Shaping an antibody Fv against a Microvirga DUF6894 protein

This site on a DUF6894 domain-containing protein from Microvirga posed a problem of mixed chemistry. Aromatic and aliphatic side chains on its strands and helices lay beside a polar loop bearing aspartate, histidine and threonine. A binder had to cover oily surface while offering partners to the polar groups it removed from water. All structures and binding outcomes described here were computed, and none was measured experimentally.

The target sequence: MRYYFHLVSDQTQFLDHTGLDIPDLATAKDEVQNTLAQLRRTMDDVEDWAGWRLEVVSSEGSLLCSVSLMATVH

The starting antibody Fv: VH: EVQLVESGGGLVQPGGSLRLSCAASGFSVNIINMHWVRQAPGKGLEWVGALHLIGGTYYNSNLKSRFTISRDTSKNTVYLQMNSLRAEDTAVYYCAREHVIYNGKASEYWGQGTLVTVSS VL: DIQMTQSPSSLSASVGDRVTITCRASESVSDYLSWYQQKPGKAPKLLIYNADNLASGVPSRFSGSGSGTDFTLTISSLQPEDFATYYCKQYYDLPFTFGQGTKVEIK

Predicted structure:
């Protein structure tokens, strides 16, 4: 299935118009976690990413999951 | 400030190979989809392929077996590896960042292009 | 592949004229259509996205309309700096495809 991966904040939207063919949502969620790990290691100013999230959207436009780039400490 | 700078173009013989570079500044290449687009002299624009922010690649079907898109995040650079080059691959090659909406307005950034000439 | 057909292929107009360029898709692309301006020796510049939304910094004399298969770029009052080639691009399905271009010449 084709999934779309948007990197978004309140002000800024990096909307994915290409999409990625992935077998199922569980695999798409695994790819999100791998991507977030890579982003956290390679981003030069992680604090500027507060309020940013990576959203997985179906080909019909439904929001399937949303994961914050910043870890919440409780 | 967002900038994209292509390099690596030049004259190459048919059957040869060339790697183009797209050096990015002002953003990280792994946060957004990156595209290659080419334009033959005096002709229109042709989409070459894309590197998805998740890491997947897509190619125009005519080019899939000969061209490979990759990135090196430590150098903030996207690459286009072109193999088995043909005369019809002669073009200016642009890299482009997929458009970004900021406060309801889109911006899209393209490099200046690099010329590849495939000639005997 | 979705084919994009522009018309006319070229036109000449005077400063102040209203210019209309059309783009037809071989199948529906919904509203996933962009318009680009390209001047000689330069990279394309985004004018319109999602068929009818002005990109950042684009003068209001440019407008887009249409959905599905038929799209229009309009320049309401042509200016000398609008001499360029204009392209539509669909981004509904891969591969993304451009129209053949429309060259606008200022008299």
């Amino acid at each position: 299935m084709r999934y779309y991966f948007h990197l978004v904040s309140d002000q800024t939207q990096f909307l994915d118009h290409t999409g990625l063919d992935i077998p199922d949502l569980a695999t798409a969620k695994d790819e999100v976690q791998n991507t977030l790990a890579q982003l956290r290691r390679t981003m030069d100013d992680v604090e500027d990413w507060a309020g940013w999230r990576l959203e997985v959207v179906s080909s019909e436009g439904s929001l399937l999951c949303s994961v914050s780039l910043m870890a919440t400490v409780h | 400030e967002v900038q994209l700078v292509e390099s690596g173009g030049g004259l190459v013989q048919p059957g040869g190979s060339l790697r183009l570079s797209c050096a990015a500044s002002g953003f990280s290449v792994n946060i957004i989809n990156m595209h290659w687009v080419r334009q033959a002299p005096g002709k229109g624009l042709e989409w070459v392929g894309a590197l998805h922010l998740i890491g997947g690649t897509y190619y125009n079907s005519n080019l899939k077996s000969r061209f490979t898109i990759s990135r090196d995040t430590s150098k903030n650079t996207v690459y286009l590896q072109m193999n088995s080059l043909r005369a019809e691959d002669t073009a200016v090659y642009y890299c482009a960042r997929e458009h970004v909406i900021y406060n309801g307005k889109a911006s899209e950034y393209w490099g200046q292009g690099t010329l590849v000439t495939v000639s005997s | 592949d979705i084919q994009m057909t522009q018309s006319p292929s070229s036109l000449s107009a005077s400063v102040g004229d209203r210019v209309t360029i059309t783009c037809r898709a071989s199948e529906s692309v919904s509203d996933y259509l962009s318009w680009y301006q390209q001047k000689p020796g330069k990279a394309p510049k985004l004018l319109i996205y999602n068929a009818d939304n002005l990109a950042s910094g684009v003068p209001s004399r440019f407008s887009g309309s249409g959905s599905g298969t038929d799209f229009t770029l309009t320049i309401s009052s042509l200016q000398p700096e609008d001499f360029a080639t204009y392209y539509c691009k669909q981004y509904y399905d891969l591969p993304f495809t451009f129209g053949q271009g429309t060259k606008v010449e200022i008299k």

The prefixes H: and L: mark the binder's heavy and light chains, and residues without a prefix belong to the target. Numbering is sequential along each chain. Each design was made from, and compared with, the best one so far, called the parent.

In the first design, H:N33→R lowered predicted binding. The original asparagine in CDR-H1 donated or accepted hydrogen bonds with D16 and T18 in the polar loop. Arginine might seem a natural partner for aspartate, but it could not be placed reliably in the modelled complex. It may have been too long for the space, and the asparagine stayed.

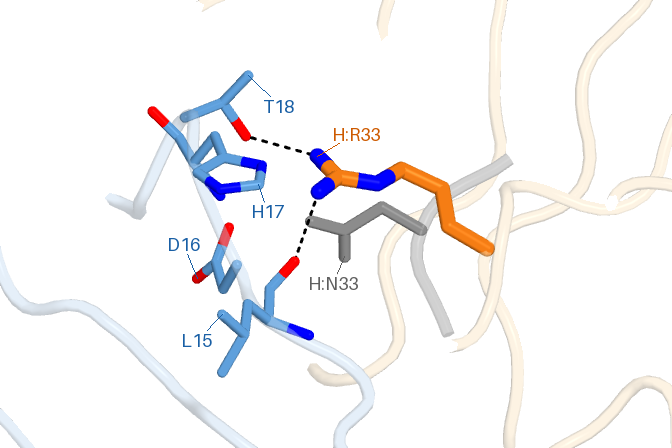
H:N33→R beside L15, D16, H17 and T18, with the old side chain gray, the new one orange and target residues blue. Dashes in these pictures mark polar contacts in a single prediction; the text counts only contacts that most of the models share.

The H:I31→S/L:F96→L variant brought neither gain nor loss in computed binding. In CDR-H1, isoleucine had rested against L7, F14 and W49, whereas the smaller serine reached only F14. In CDR-L3, leucine gave up the phenylalanine's glancing contact with H17 and T18, and elsewhere H:H52 stopped packing against T18. The contacts did not explain why these losses were tolerated. Like every design that merely tied, this one was set aside.

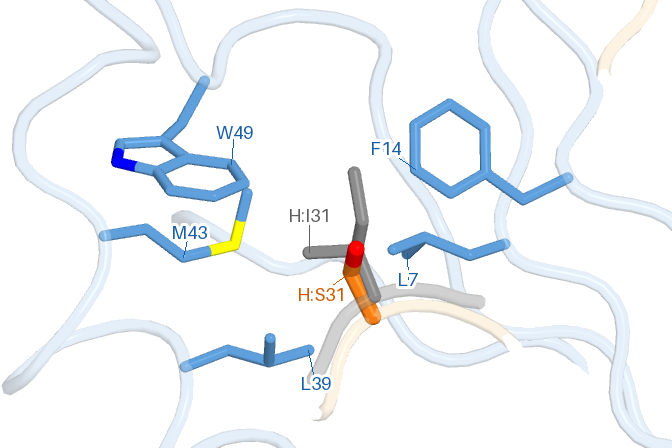
H:I31→S with target residues L7, F14, L39, M43 and W49.

For H:Y102→N, predicted affinity was similar to the parent's. The CDR-H3 tyrosine had lain against Q11, while asparagine only grazed Q11 and T12. The ring's contact with this polar, flexible side chain apparently contributed little.

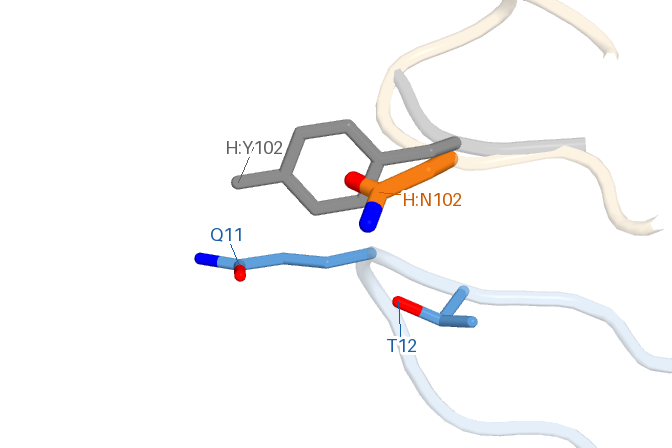
H:Y102→N near target residues Q11 and T12.

H:I31→H/H:N33→S was expected to leave affinity intact. Histidine kept the contact with L7, traded F14 and W49 for L39 and M43, and hydrogen-bonded to T42. Serine retained the bond to T18 but lost that to D16. Nearby, H:S28 and H:N30 also engaged T42, and H:L53 met D16. Gains and losses may have cancelled, though the pairing hid each substitution's own effect.

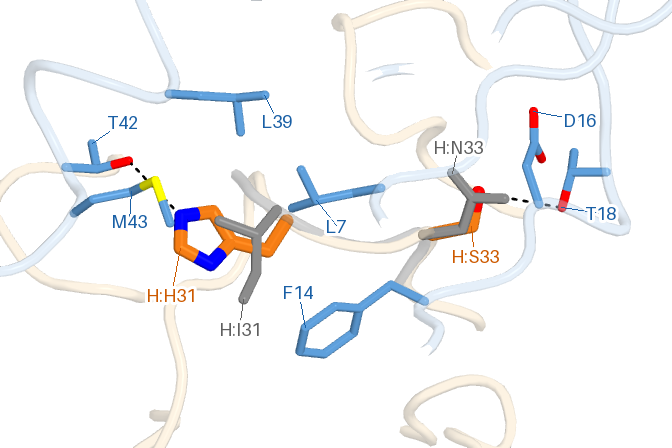
H:I31→H/H:N33→S among target residues L7, F14, D16, T18, L39, T42 and M43.

With L:L94→T, modelled engagement of the target persisted essentially unchanged. The CDR-L3 leucine had packed against T18, and the shorter threonine merely brushed R2 and T18. Other residues perhaps compensated: L:F96 settled against T18, L:D93 formed a salt bridge with R2, and H:H99 hydrogen-bonded to H17. New polar contacts often yield little overall, because both partners must first shed water.

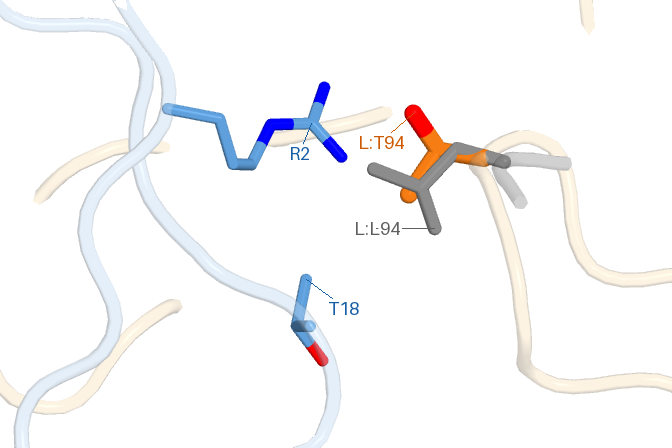
L:L94→T beside target residues R2 and T18.

For H:L53→K/H:I101→L, the predicted outcome was no appreciable change in affinity. In CDR-H2, leucine had only skimmed F5, T35 and L54, whereas lysine lay against F5 and hydrogen-bonded to its backbone. In CDR-H3, the new leucine preserved a backbone-to-backbone hydrogen bond with Q13 and added packing there. The cost of bringing a charge near oily surface may have offset these additions. The starting design remained the parent.

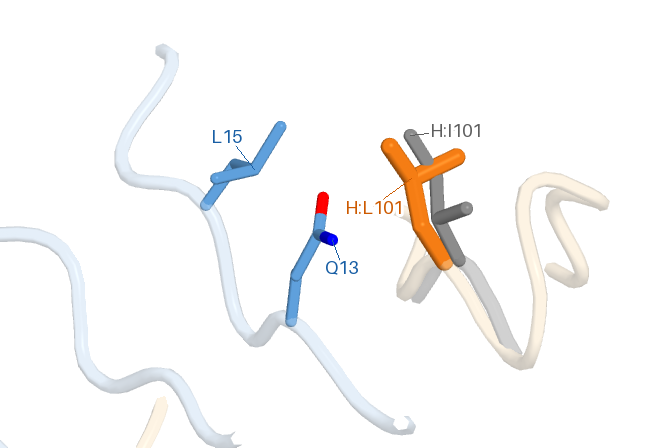
H:I101→L next to target residues Q13 and L15.

Here H:I54→D weakened predicted binding. This CDR-H2 isoleucine had spanned F5 and L20 on the strands and E31 and T35 on a helix. The aspartate's position was too uncertain to read contacts from. A likely explanation was that its carboxylate suited neither the hydrophobic side chains nor the acidic E31, and the substitution was dropped.

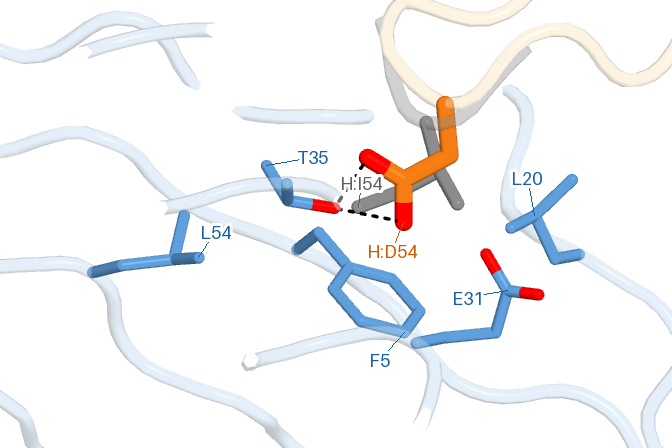
H:I54→D among target residues F5, L20, E31, T35 and L54.

The H:L53→S/H:H99→Y variant was a keeper, predicted to bind the target better. Serine made no lasting contact in place of the leucine's faint ones, while tyrosine in CDR-H3 packed against H17, which histidine had hardly reached. H:H35 gained a hydrogen bond to T18, and H:E98 gained one to that residue's backbone. Meanwhile H:I31 lost L7 and W49, and H:H52 lost F5. A firmer hold on the polar loop plausibly outweighed those losses, but neither substitution was tested alone, so neither could take the credit. Both passed into the new parent.

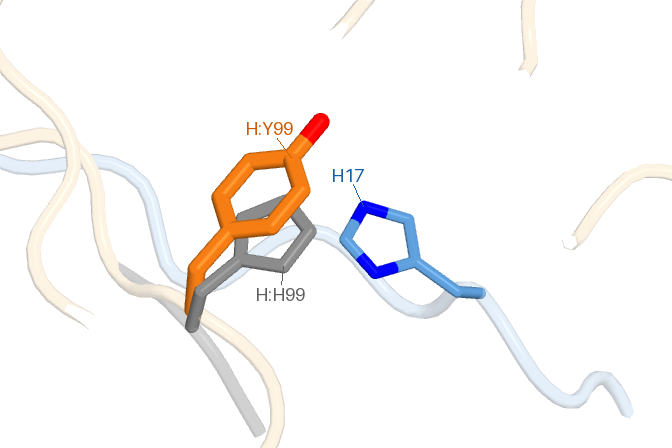
H:H99→Y beside target residue H17.

For H:I54→V/H:Y58→F, computed affinity was far lower than the parent's. In CDR-H2, the isoleucine had contacted F5, L20 and T35, while the tyrosine had covered T18 and L20 and hydrogen-bonded to the backbone of D21. Neither replacement could be positioned with confidence. Valine removed a carbon from the hydrophobic contact, and phenylalanine removed the hydroxyl that presumably bonded to D21. Either small deletion, or both, could have caused the large loss, and the pair was discarded.

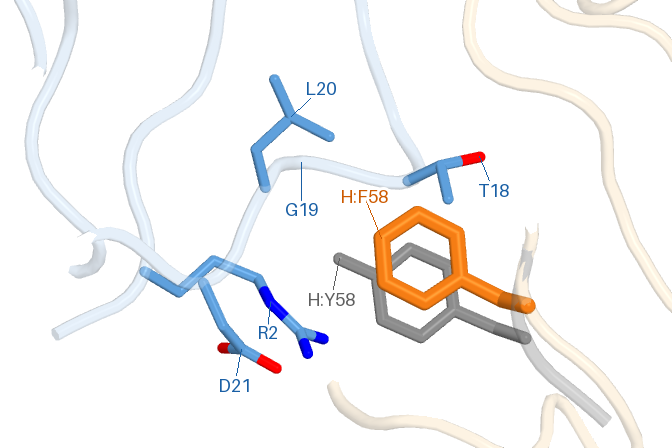
H:Y58→F with target residues R2, T18, G19, L20 and D21.

H:I54→F was expected to raise affinity for the target. Phenylalanine kept the isoleucine's contacts with F5, L20 and T35 and extended them to E31 and L54. The larger nonpolar side chain probably filled the space between strands and helix more completely, a reading consistent with the losses seen with aspartate and with the valine-containing pair. This design became the parent.

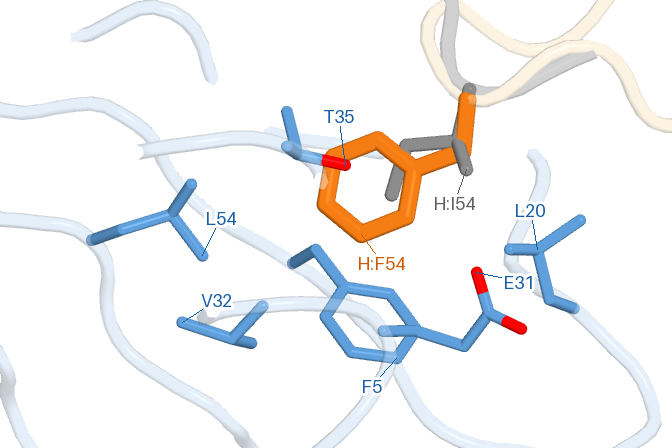
H:I54→F among target residues F5, L20, E31, V32, T35 and L54.

With H:Y99→W, predicted engagement of the target waned. Tryptophan lay against H17 as tyrosine had, and H:E98 gained a hydrogen bond to H17. However, H:H35 lost its bond to T18, and H:Y58 lost contact with R2. The bulkier ring found no new partner and may have shifted how the binder sat on the loop. Tyrosine was retained.

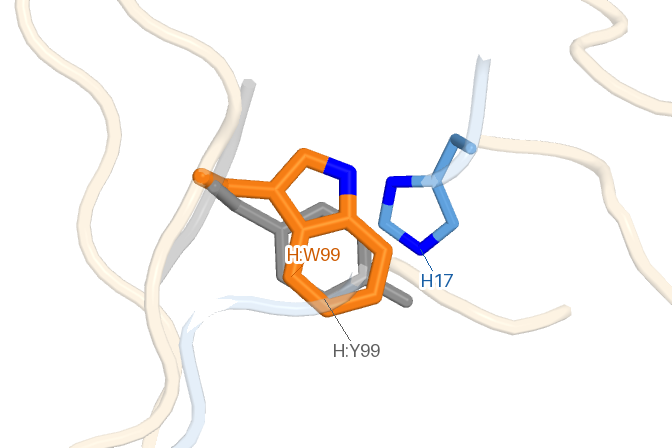
H:Y99→W beside target residue H17.

For H:S53→Y, the predicted outcome was a gain of affinity. Where serine had no stable partner, tyrosine hydrogen-bonded to the backbone of F5 and packed against F5, L7 and T35. H:I31 also recovered L7 and W49, and H:H52 recovered F5. Lysine had made a bond to the same backbone without a net benefit, albeit in another parent and with a second substitution. The advantage therefore seemed to come from combining that bond with a broad, uncharged ring. Tyrosine was carried forward.

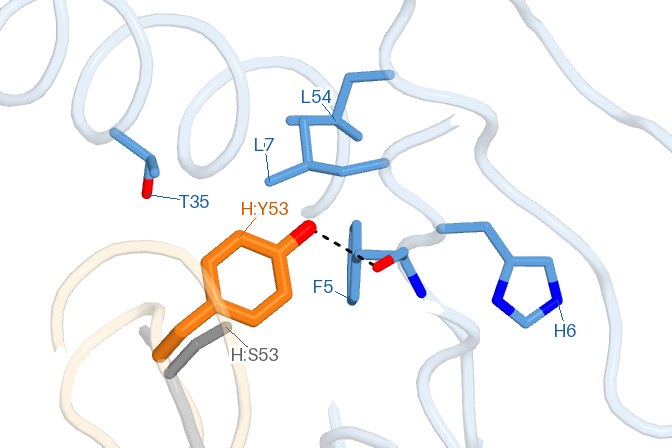
H:S53→Y with target residues F5, H6, L7, T35 and L54.

Here H:Y102→K kept modelled binding steady. Lysine exchanged the tyrosine's packing against Q11 for a light touch on Q11 and T12, much as asparagine had. Packing of H:Y53 against T35 and of H:I101 against Q13 also lapsed without evident cost. This position again appeared tolerant, and the parent was unchanged.

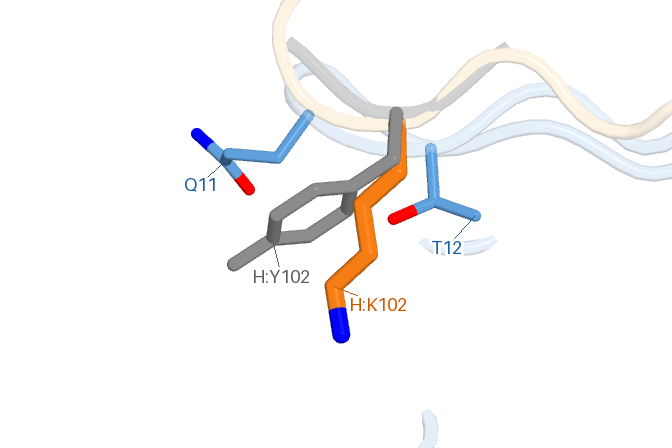
H:Y102→K near target residues Q11 and T12.

The H:F54→H variant was one to drop, predicted to bind far worse. Histidine still touched L20 and T35 and formed hydrogen bonds with E31 and T35, but it lost the phenylalanine's packing against F5, E31, V32 and L54. H:H52 also lost F5, while H:N30 gained hydrogen bonds to Q38 and T42. The smaller, polar ring seemed to favor the helix at the expense of the strands, and the added hydrogen bonds apparently could not replace the buried nonpolar surface.

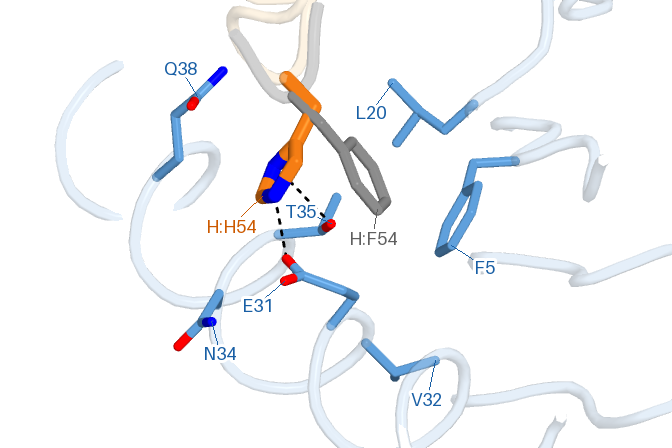
H:F54→H among target residues F5, L20, E31, V32, N34, T35 and Q38.

For H:I101→M, predicted affinity was close to the parent's. Methionine preserved both the backbone hydrogen bond and the packing with Q13, although L:F96 lost contact with H17. Isoleucine, leucine and methionine all supported that bond, suggesting that the main chain mattered more here than the exact side-chain shape. Isoleucine stayed.

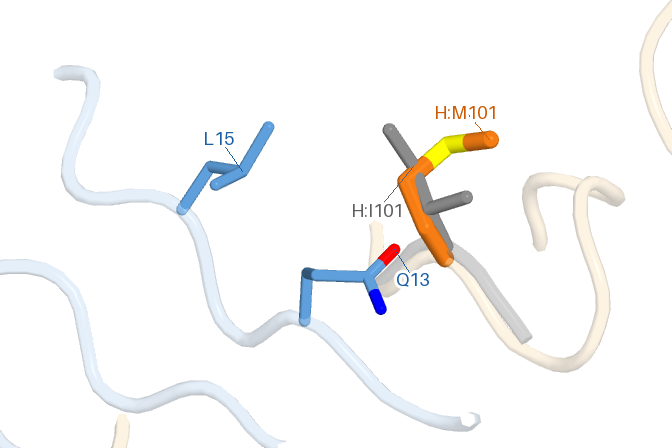
H:I101→M next to target residues Q13 and L15.

The best design overall carried H:L53→Y/H:I54→F/H:H99→Y, with H:Y53 reached by way of serine. It was predicted to bind far better than the starting Fv, and its interface was modelled with confidence.

The final sequence: VH: EVQLVESGGGLVQPGGSLRLSCAASGFSVNIINMHWVRQAPGKGLEWVGALHYFGGTYYNSNLKSRFTISRDTSKNTVYLQMNSLRAEDTAVYYCAREYVIYNGKASEYWGQGTLVTVSS VL: DIQMTQSPSSLSASVGDRVTITCRASESVSDYLSWYQQKPGKAPKLLIYNADNLASGVPSRFSGSGSGTDFTLTISSLQPEDFATYYCKQYYDLPFTFGQGTKVEIK

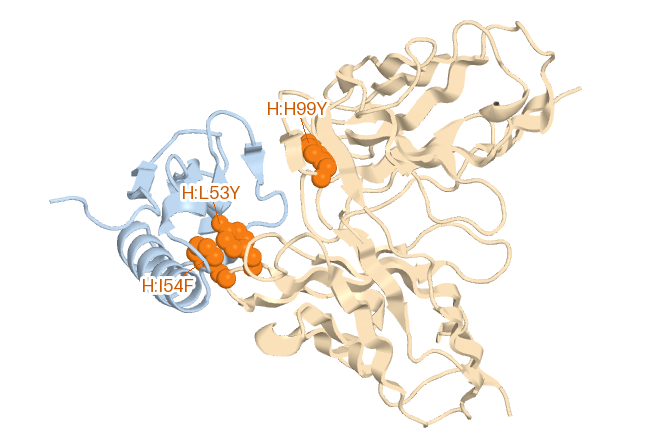
The whole final complex, with the target pale blue, the binder pale orange and the side chains that differ from the start shown as orange spheres.

Taken together, the predictions favored an aromatic CDR-H2 over the surface formed by F5, L7, L20 and the adjoining helix. They preferred the large nonpolar ring of H:F54, next to H:Y53, which could both pack and bond to the target's backbone. H:H52 and H:Y58 extended this patch toward the polar loop, although neither was tested alone. On that loop, the favored arrangement set H:Y99 against H17, with H:N33, H:H35 and H:E98 supplying hydrogen bonds along D16 to T18. H:I101 and H:N103 held Q13 and Q11 through their backbones, while the substitutions tried at H:I31, H:I101, H:Y102, L:L94 and L:F96 made little net difference.

The predictions argued against a charged or polar replacement for H:F54, against trimming that position and H:Y58 together, and against oversized residues at the polar loop, such as arginine for H:N33 or tryptophan for H:Y99. They favored well-fitted, uncharged rings, with hydrogen bonds that added to the hydrophobic packing without displacing it.